Scientist: The target is a PASTA domain-containing protein from Streptomycetaceae, possibly a single domain of it: MAVLPAQMSNSGGRWHLYVPLLNVPVSLWPAHEWPPAAPVPTLAERERVLDALGYSIPAQDEWSWTEDSDIPGNPATRVRLIATVTVRPVAGGTR

The starting nanobody, numbered sequentially along its chain, is: QVQLVESGGGLVQAGGSLRLSCAASGSIDRIDVTGWYRQAPGKQRELVAAILLAGFTKYADSVKGRFTISRGNAKNTVYLQMNSLSVEDTAVYYCAAYLLEDDDDGEKSPLYIYWGQGTQVTVSS

Colleague: All structures and binding outcomes here are computed predictions, unconfirmed by experiment.

Scientist: What does F56→V do in the binder's CDR2?

Colleague: It is predicted to diminish binding, so the starting design stays. F56 rests against the target's P5, a favorable pairing of aromatic ring and proline. The valine variant cannot be placed reliably, so its contacts are unknown.

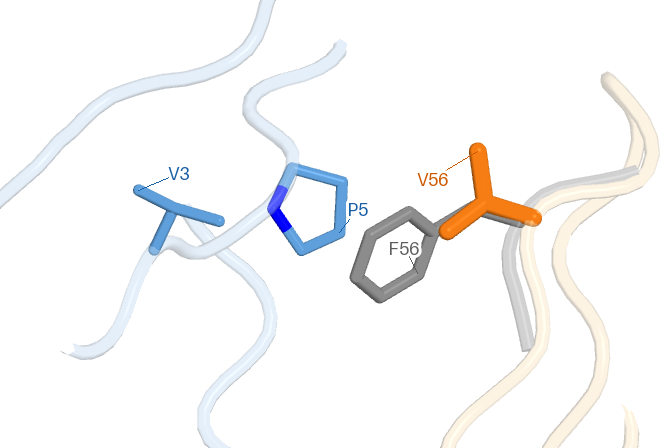
F56→V overlaid on the earlier pose near target V3 and P5, with the old side chain gray, the new one orange and target residues blue. Only one of the repeated predictions is pictured each time, with dashes for its possible hydrogen bonds; the text counts only contacts that most of the models share.

Scientist: And Y98→G, in CDR3?

Colleague: That variant badly underperforms in silico. Y98 covers a hydrophobic patch formed by the target's L22, V26 and W29. Glycine presumably leaves it bare and may loosen the loop, but there is no trustworthy pose to check.

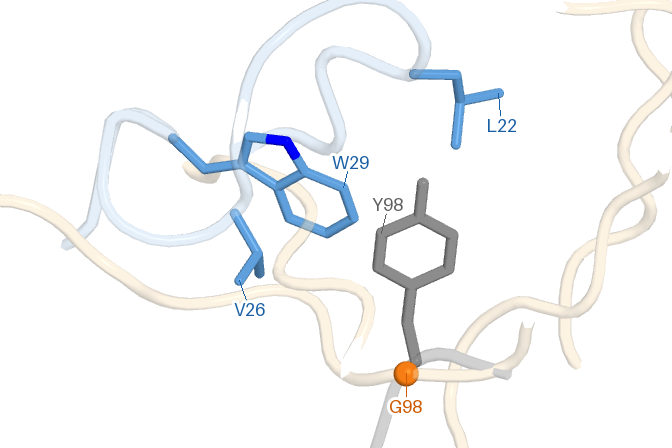
Y98→G overlaid on the earlier pose, with target L22, V26 and W29.

Scientist: How about L53→Y in CDR2?

Colleague: It is about level by the score, so leucine stays. L53 touches the target's I82. Tyrosine also reaches T66, D68 and R80 and hydrogen-bonds to D68, while the binder's A54 leaves target T84. A wider footprint is not automatically better.

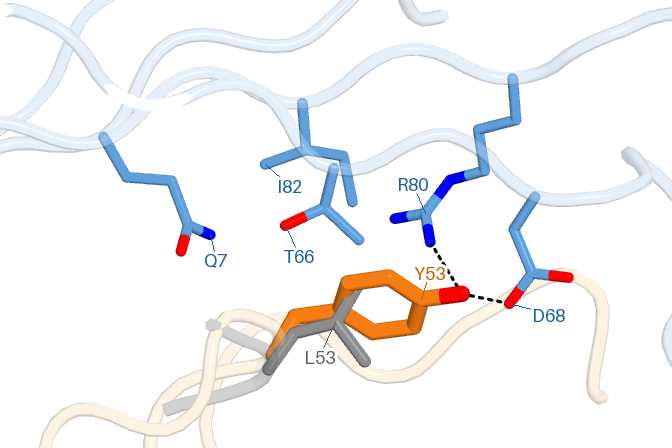
L53→Y with target T66, D68, R80 and I82.

Scientist: What happens with D32→Q in CDR1?

Colleague: It is predicted to boost binding greatly and becomes the best design so far. Aspartate hydrogen-bonds to the target's Y18 and forms a salt bridge with R80. Glutamine gives up that bridge but keeps Y18, adding hydrogen bonds to S9 and, through its backbone, Q7. Its longer reach probably suits these polar strand residues, outweighing contacts lost by the binder's I28, R30 and A54.

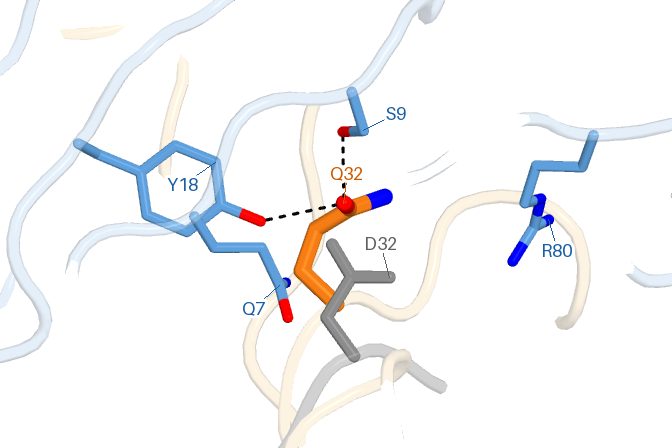
D32→Q with target Q7, S9, Y18 and R80.

Scientist: With Q32 carried forward, what does A54→Y do in CDR2?

Colleague: By the score it is far inferior. A54 now sits against the target's I82, its backbone hydrogen-bonded to Q7. Tyrosine meets T66 and D68 instead, and binder residues 54 and 32 both lose their backbone bonds to Q7. The ring seems too large for alanine's spot.

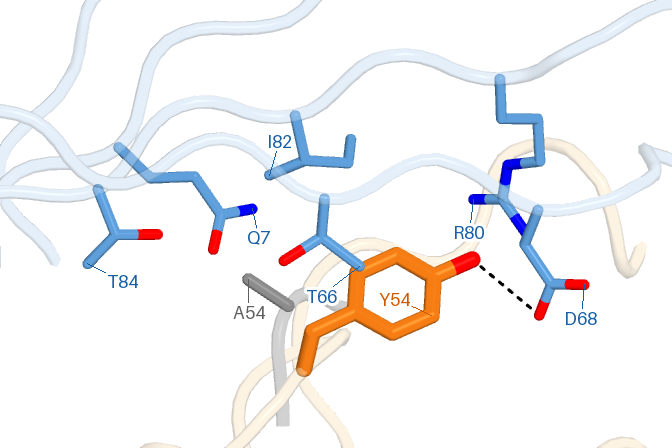
A54→Y with target Q7, T66, D68 and I82.

Scientist: And A54→L?

Colleague: It also underperforms heavily in silico, so alanine stays. Leucine lies against the target's S64 and T66, and the same backbone bonds to Q7 vanish, as does the contact between binder A50 and target L22. Bulk here appears to shift the binder.

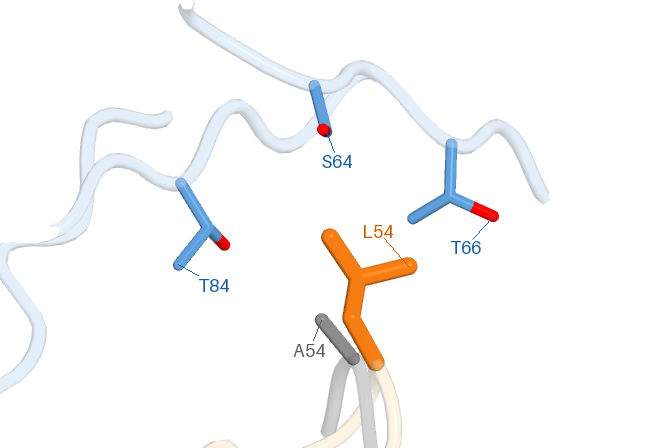
A54→L with the old binder overlaid on the new pose, near target S64, T66 and T84.

Scientist: What about A50→L, also in CDR2?

Colleague: This swap is predicted to diminish binding sharply and is dropped. A50 touches the target's loop residue L22. Leucine may crowd that spot, though the variant's placement is too uncertain to tell.

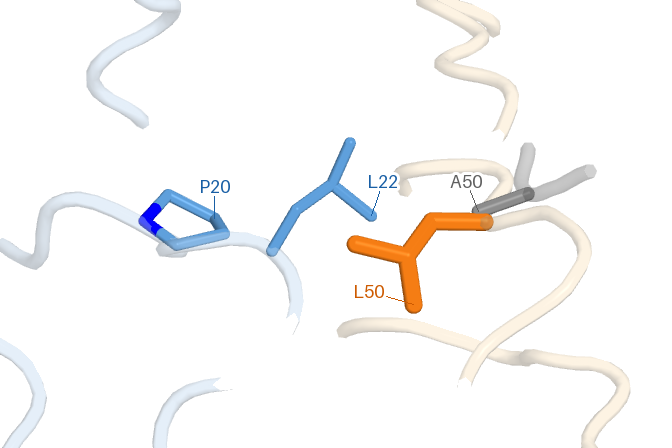
A50→L with target P20 and L22.

Scientist: How does L53→R fare?

Colleague: It outperforms the best design so far in silico and takes its place. Arginine retains leucine's contact with target I82, forms a salt bridge with D68, hydrogen-bonds to the backbone of S69 and D70, and lies against P72 and R80. A long, positive side chain plausibly suits this acidic stretch despite R80's like charge. The binder's I28 also gains contact with target I71 and P72.

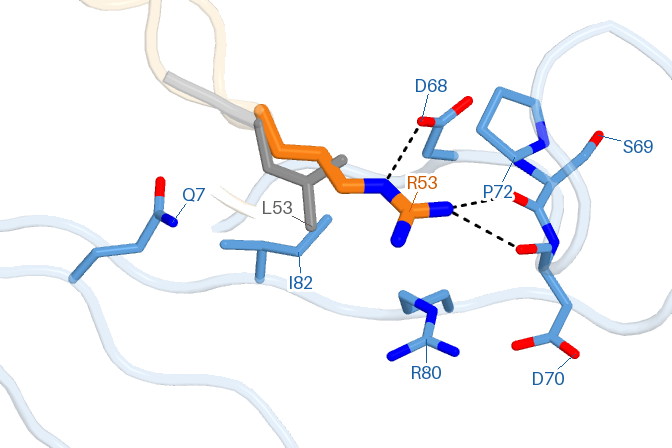
L53→R with target D68, S69, D70, P72, R80 and I82.

Scientist: With Q32 and R53 in place, what does Y98→V do?

Colleague: Predicted binding hardly changes, and tyrosine stays. Valine loses the target's L22 but holds V26 and W29, while the binder's V33 and L111 pick up W29. Given the earlier glycine result, this position seems to need some hydrophobic bulk, though not necessarily a ring.

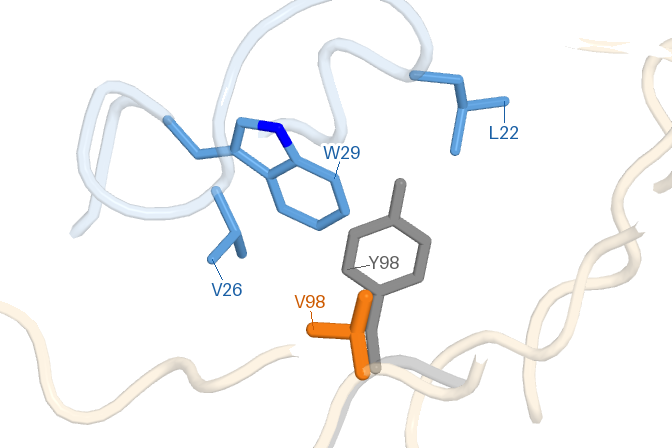
Y98→V with target L22, V26 and W29.

Scientist: And L52→V in CDR2?

Colleague: That one is far inferior by the score. L52 spans the target's P5 and Q7, whereas valine reaches only Q7. The binder's Q32 loses its hydrogen bonds to target Q7 and S9, and binder A54 loses its bond to Q7, suggesting that leucine supports the surrounding polar network.

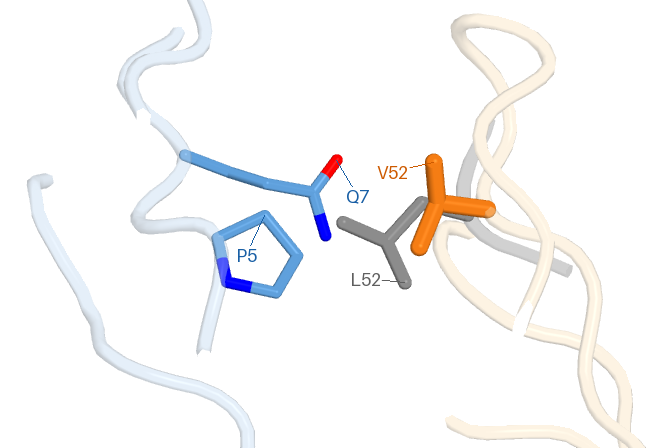
L52→V with target P5 and Q7.

Scientist: What comes of F56→V/I113→D, in CDR2 and CDR3?

Colleague: Together they are predicted to boost binding, and both join the best design so far. V56 keeps the target's P5 and adds T84, while D113 touches target V26 as isoleucine does. The binder's K58 gains P5 and its K75 forms a salt bridge with target D68, though its Y98 and L100 lose some contact. F56→V alone underperforms in the starting design, but the background differs here, so neither swap can take the credit.

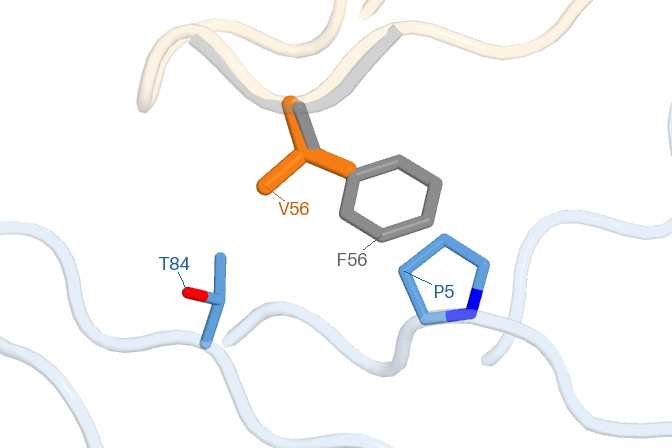
F56→V with target P5 and T84.

Scientist: From there, what does R53→K do?

Colleague: It performs about equally in silico, so arginine stays. Lysine keeps target I82 and makes a backbone hydrogen bond to Q7, but lacks arginine's links to D68, S69, D70 and P72. Those links therefore look dispensable. Positive charge alone may suffice, or new CDR3 backbone bonds to target R14 and E33 may compensate.

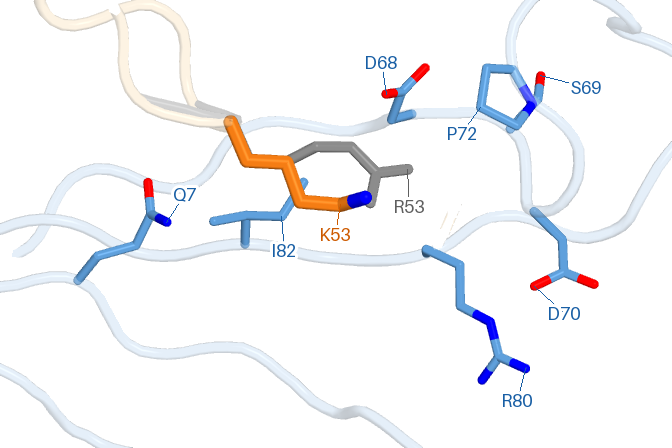
R53→K with target Q7, D68, S69, D70, P72 and I82.

Scientist: What about I28→T in CDR1?

Colleague: The score is essentially unmoved, and the swap is not kept. I28 leans on the target's P72, which threonine only grazes, and the binder's R53 loses P72 too. This loop contact seems to contribute little.

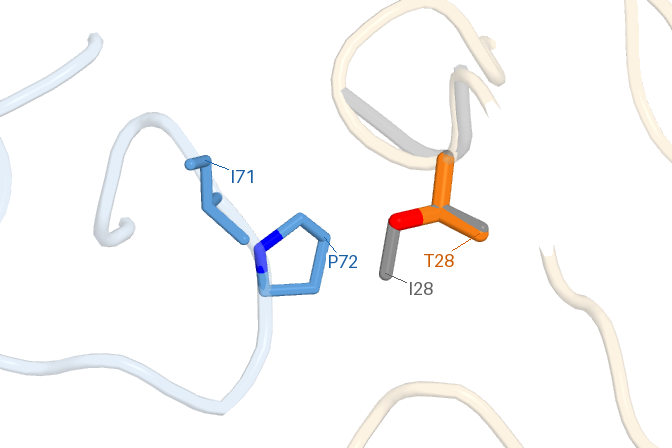
I28→T with target I71 and P72.

Scientist: And L52→I?

Colleague: It underperforms by a wide margin in silico. Like valine, isoleucine keeps target Q7 but misses P5, and the binder's Q32 again loses its bonds to Q7 and S9. Isoleucine matches leucine in size, so the likely problem is branching close to the backbone, which it shares with valine.

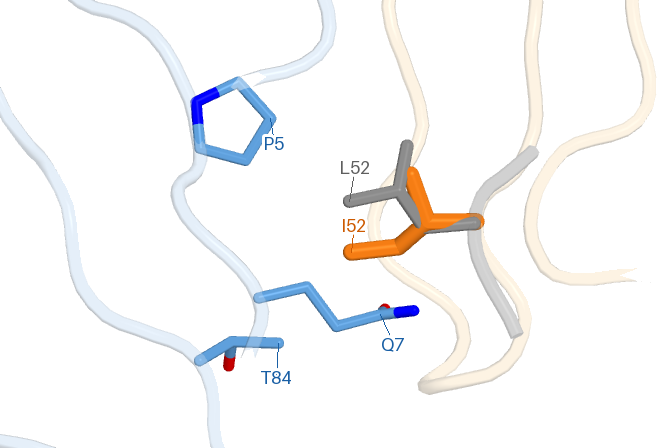
L52→I with target P5, Q7 and T84.

Scientist: How does I28→V compare?

Colleague: It roughly ties by the score, so isoleucine remains. Valine only brushes the target's P72, again suggesting that close packing there is optional.

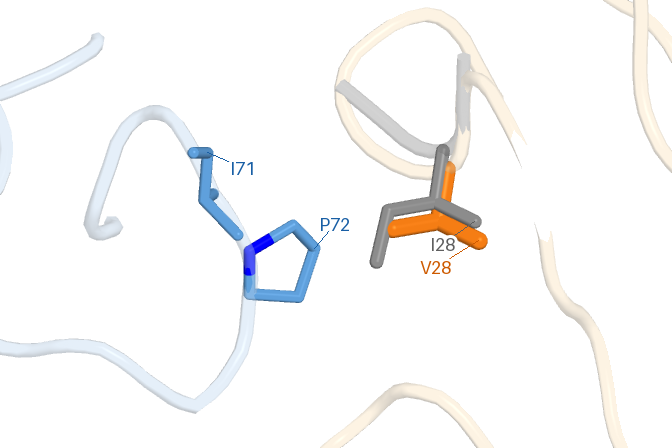
I28→V with target I71 and P72.

Scientist: What does L100→N do in CDR3?

Colleague: It is predicted to leave binding much the same and is not adopted. Asparagine keeps leucine's contacts with target S11 and H16 and adds a hydrogen bond to H16. That bond may only repay the cost of taking a polar group out of water.

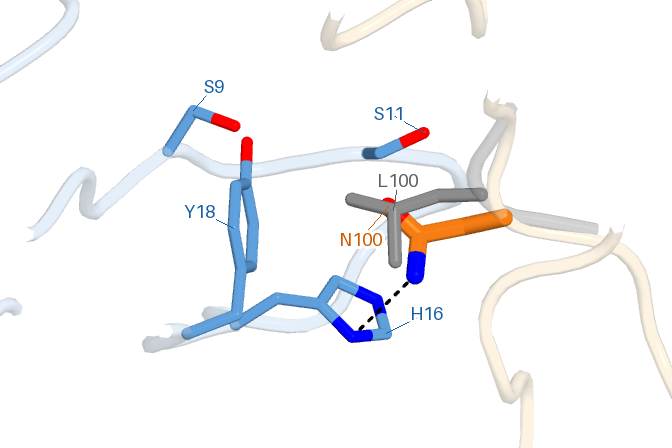
L100→N with target S9, S11, H16 and Y18.

Scientist: And A54→S?

Colleague: In silico it is on a par with alanine, which stays. Serine preserves the contact with target I82 and the backbone bond to Q7, and its hydroxyl also bonds to Q7. Set beside tyrosine and leucine, it suggests that small size matters most here.

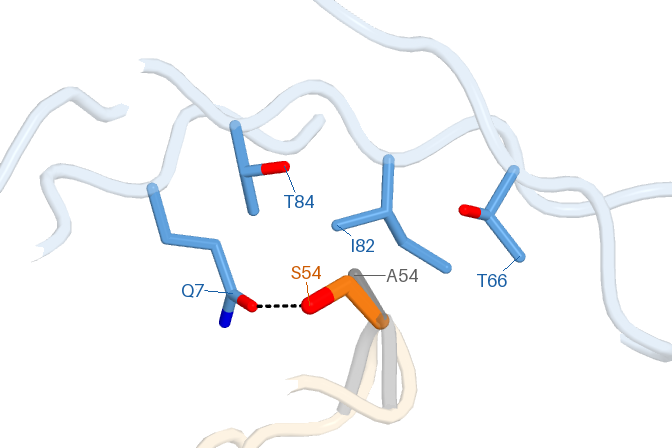
A54→S with target Q7, T66, I82 and T84.

Scientist: What about Q32→E/L100→F?

Colleague: The pair is comparable by the score, and neither swap is carried forward. E32 keeps glutamine's bonds to target Q7, S9 and Y18, adding a side-chain bond to Q7 and a salt bridge with R80. F100 touches target Y18 as well as S11 and H16. Glutamate has aspartate's charge and glutamine's length, so reach probably explains the earlier gain, although these paired swaps could mask each other.

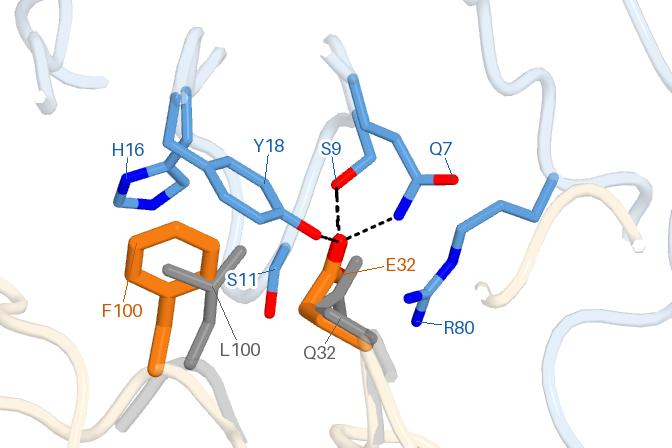
Q32→E/L100→F with target Q7, S9, S11, H16, Y18 and R80.

Scientist: Which design is best overall?

Colleague: The one carrying D32→Q/L53→R/F56→V/I113→D, which is far superior to the start by the score and has a confidently predicted interface: QVQLVESGGGLVQAGGSLRLSCAASGSIDRIQVTGWYRQAPGKQRELVAAILRAGVTKYADSVKGRFTISRGNAKNTVYLQMNSLSVEDTAVYYCAAYLLEDDDDGEKSPLYDYWGQGTQVTVSS

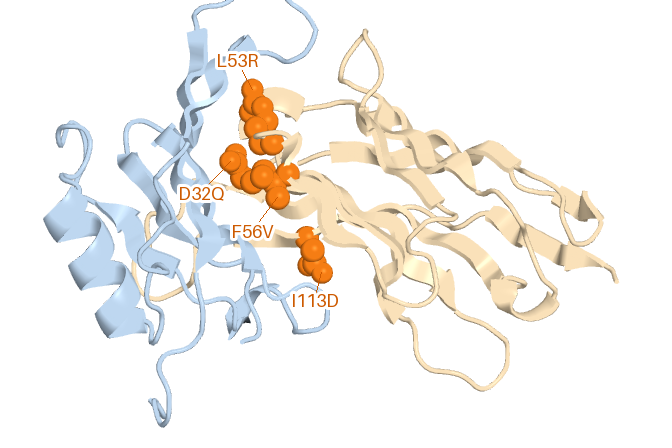
The final complex, with the target pale blue, the binder pale orange and side chains that differ from the start as orange spheres.

Scientist: So what does this target want from a binder?

Colleague: The predictions favor a hydrogen-bond network around the target's Q7, S9 and Y18. On the binder, that means a polar side chain of glutamine's length at 32, leucine at 52 to span target P5 and Q7, and alanine or serine at 54. They also favor arginine or lysine at 53, beside target I82 and near the acidic D68, and a hydrophobic side chain at 98 against target V26 and W29. Binder V56 is favored only in the later design alongside D113, while positions 28 and 100 look tolerant.

The swaps to avoid in the binder, by these predictions, are bulky residues at 50 or 54, valine or isoleucine at 52, and glycine at 98.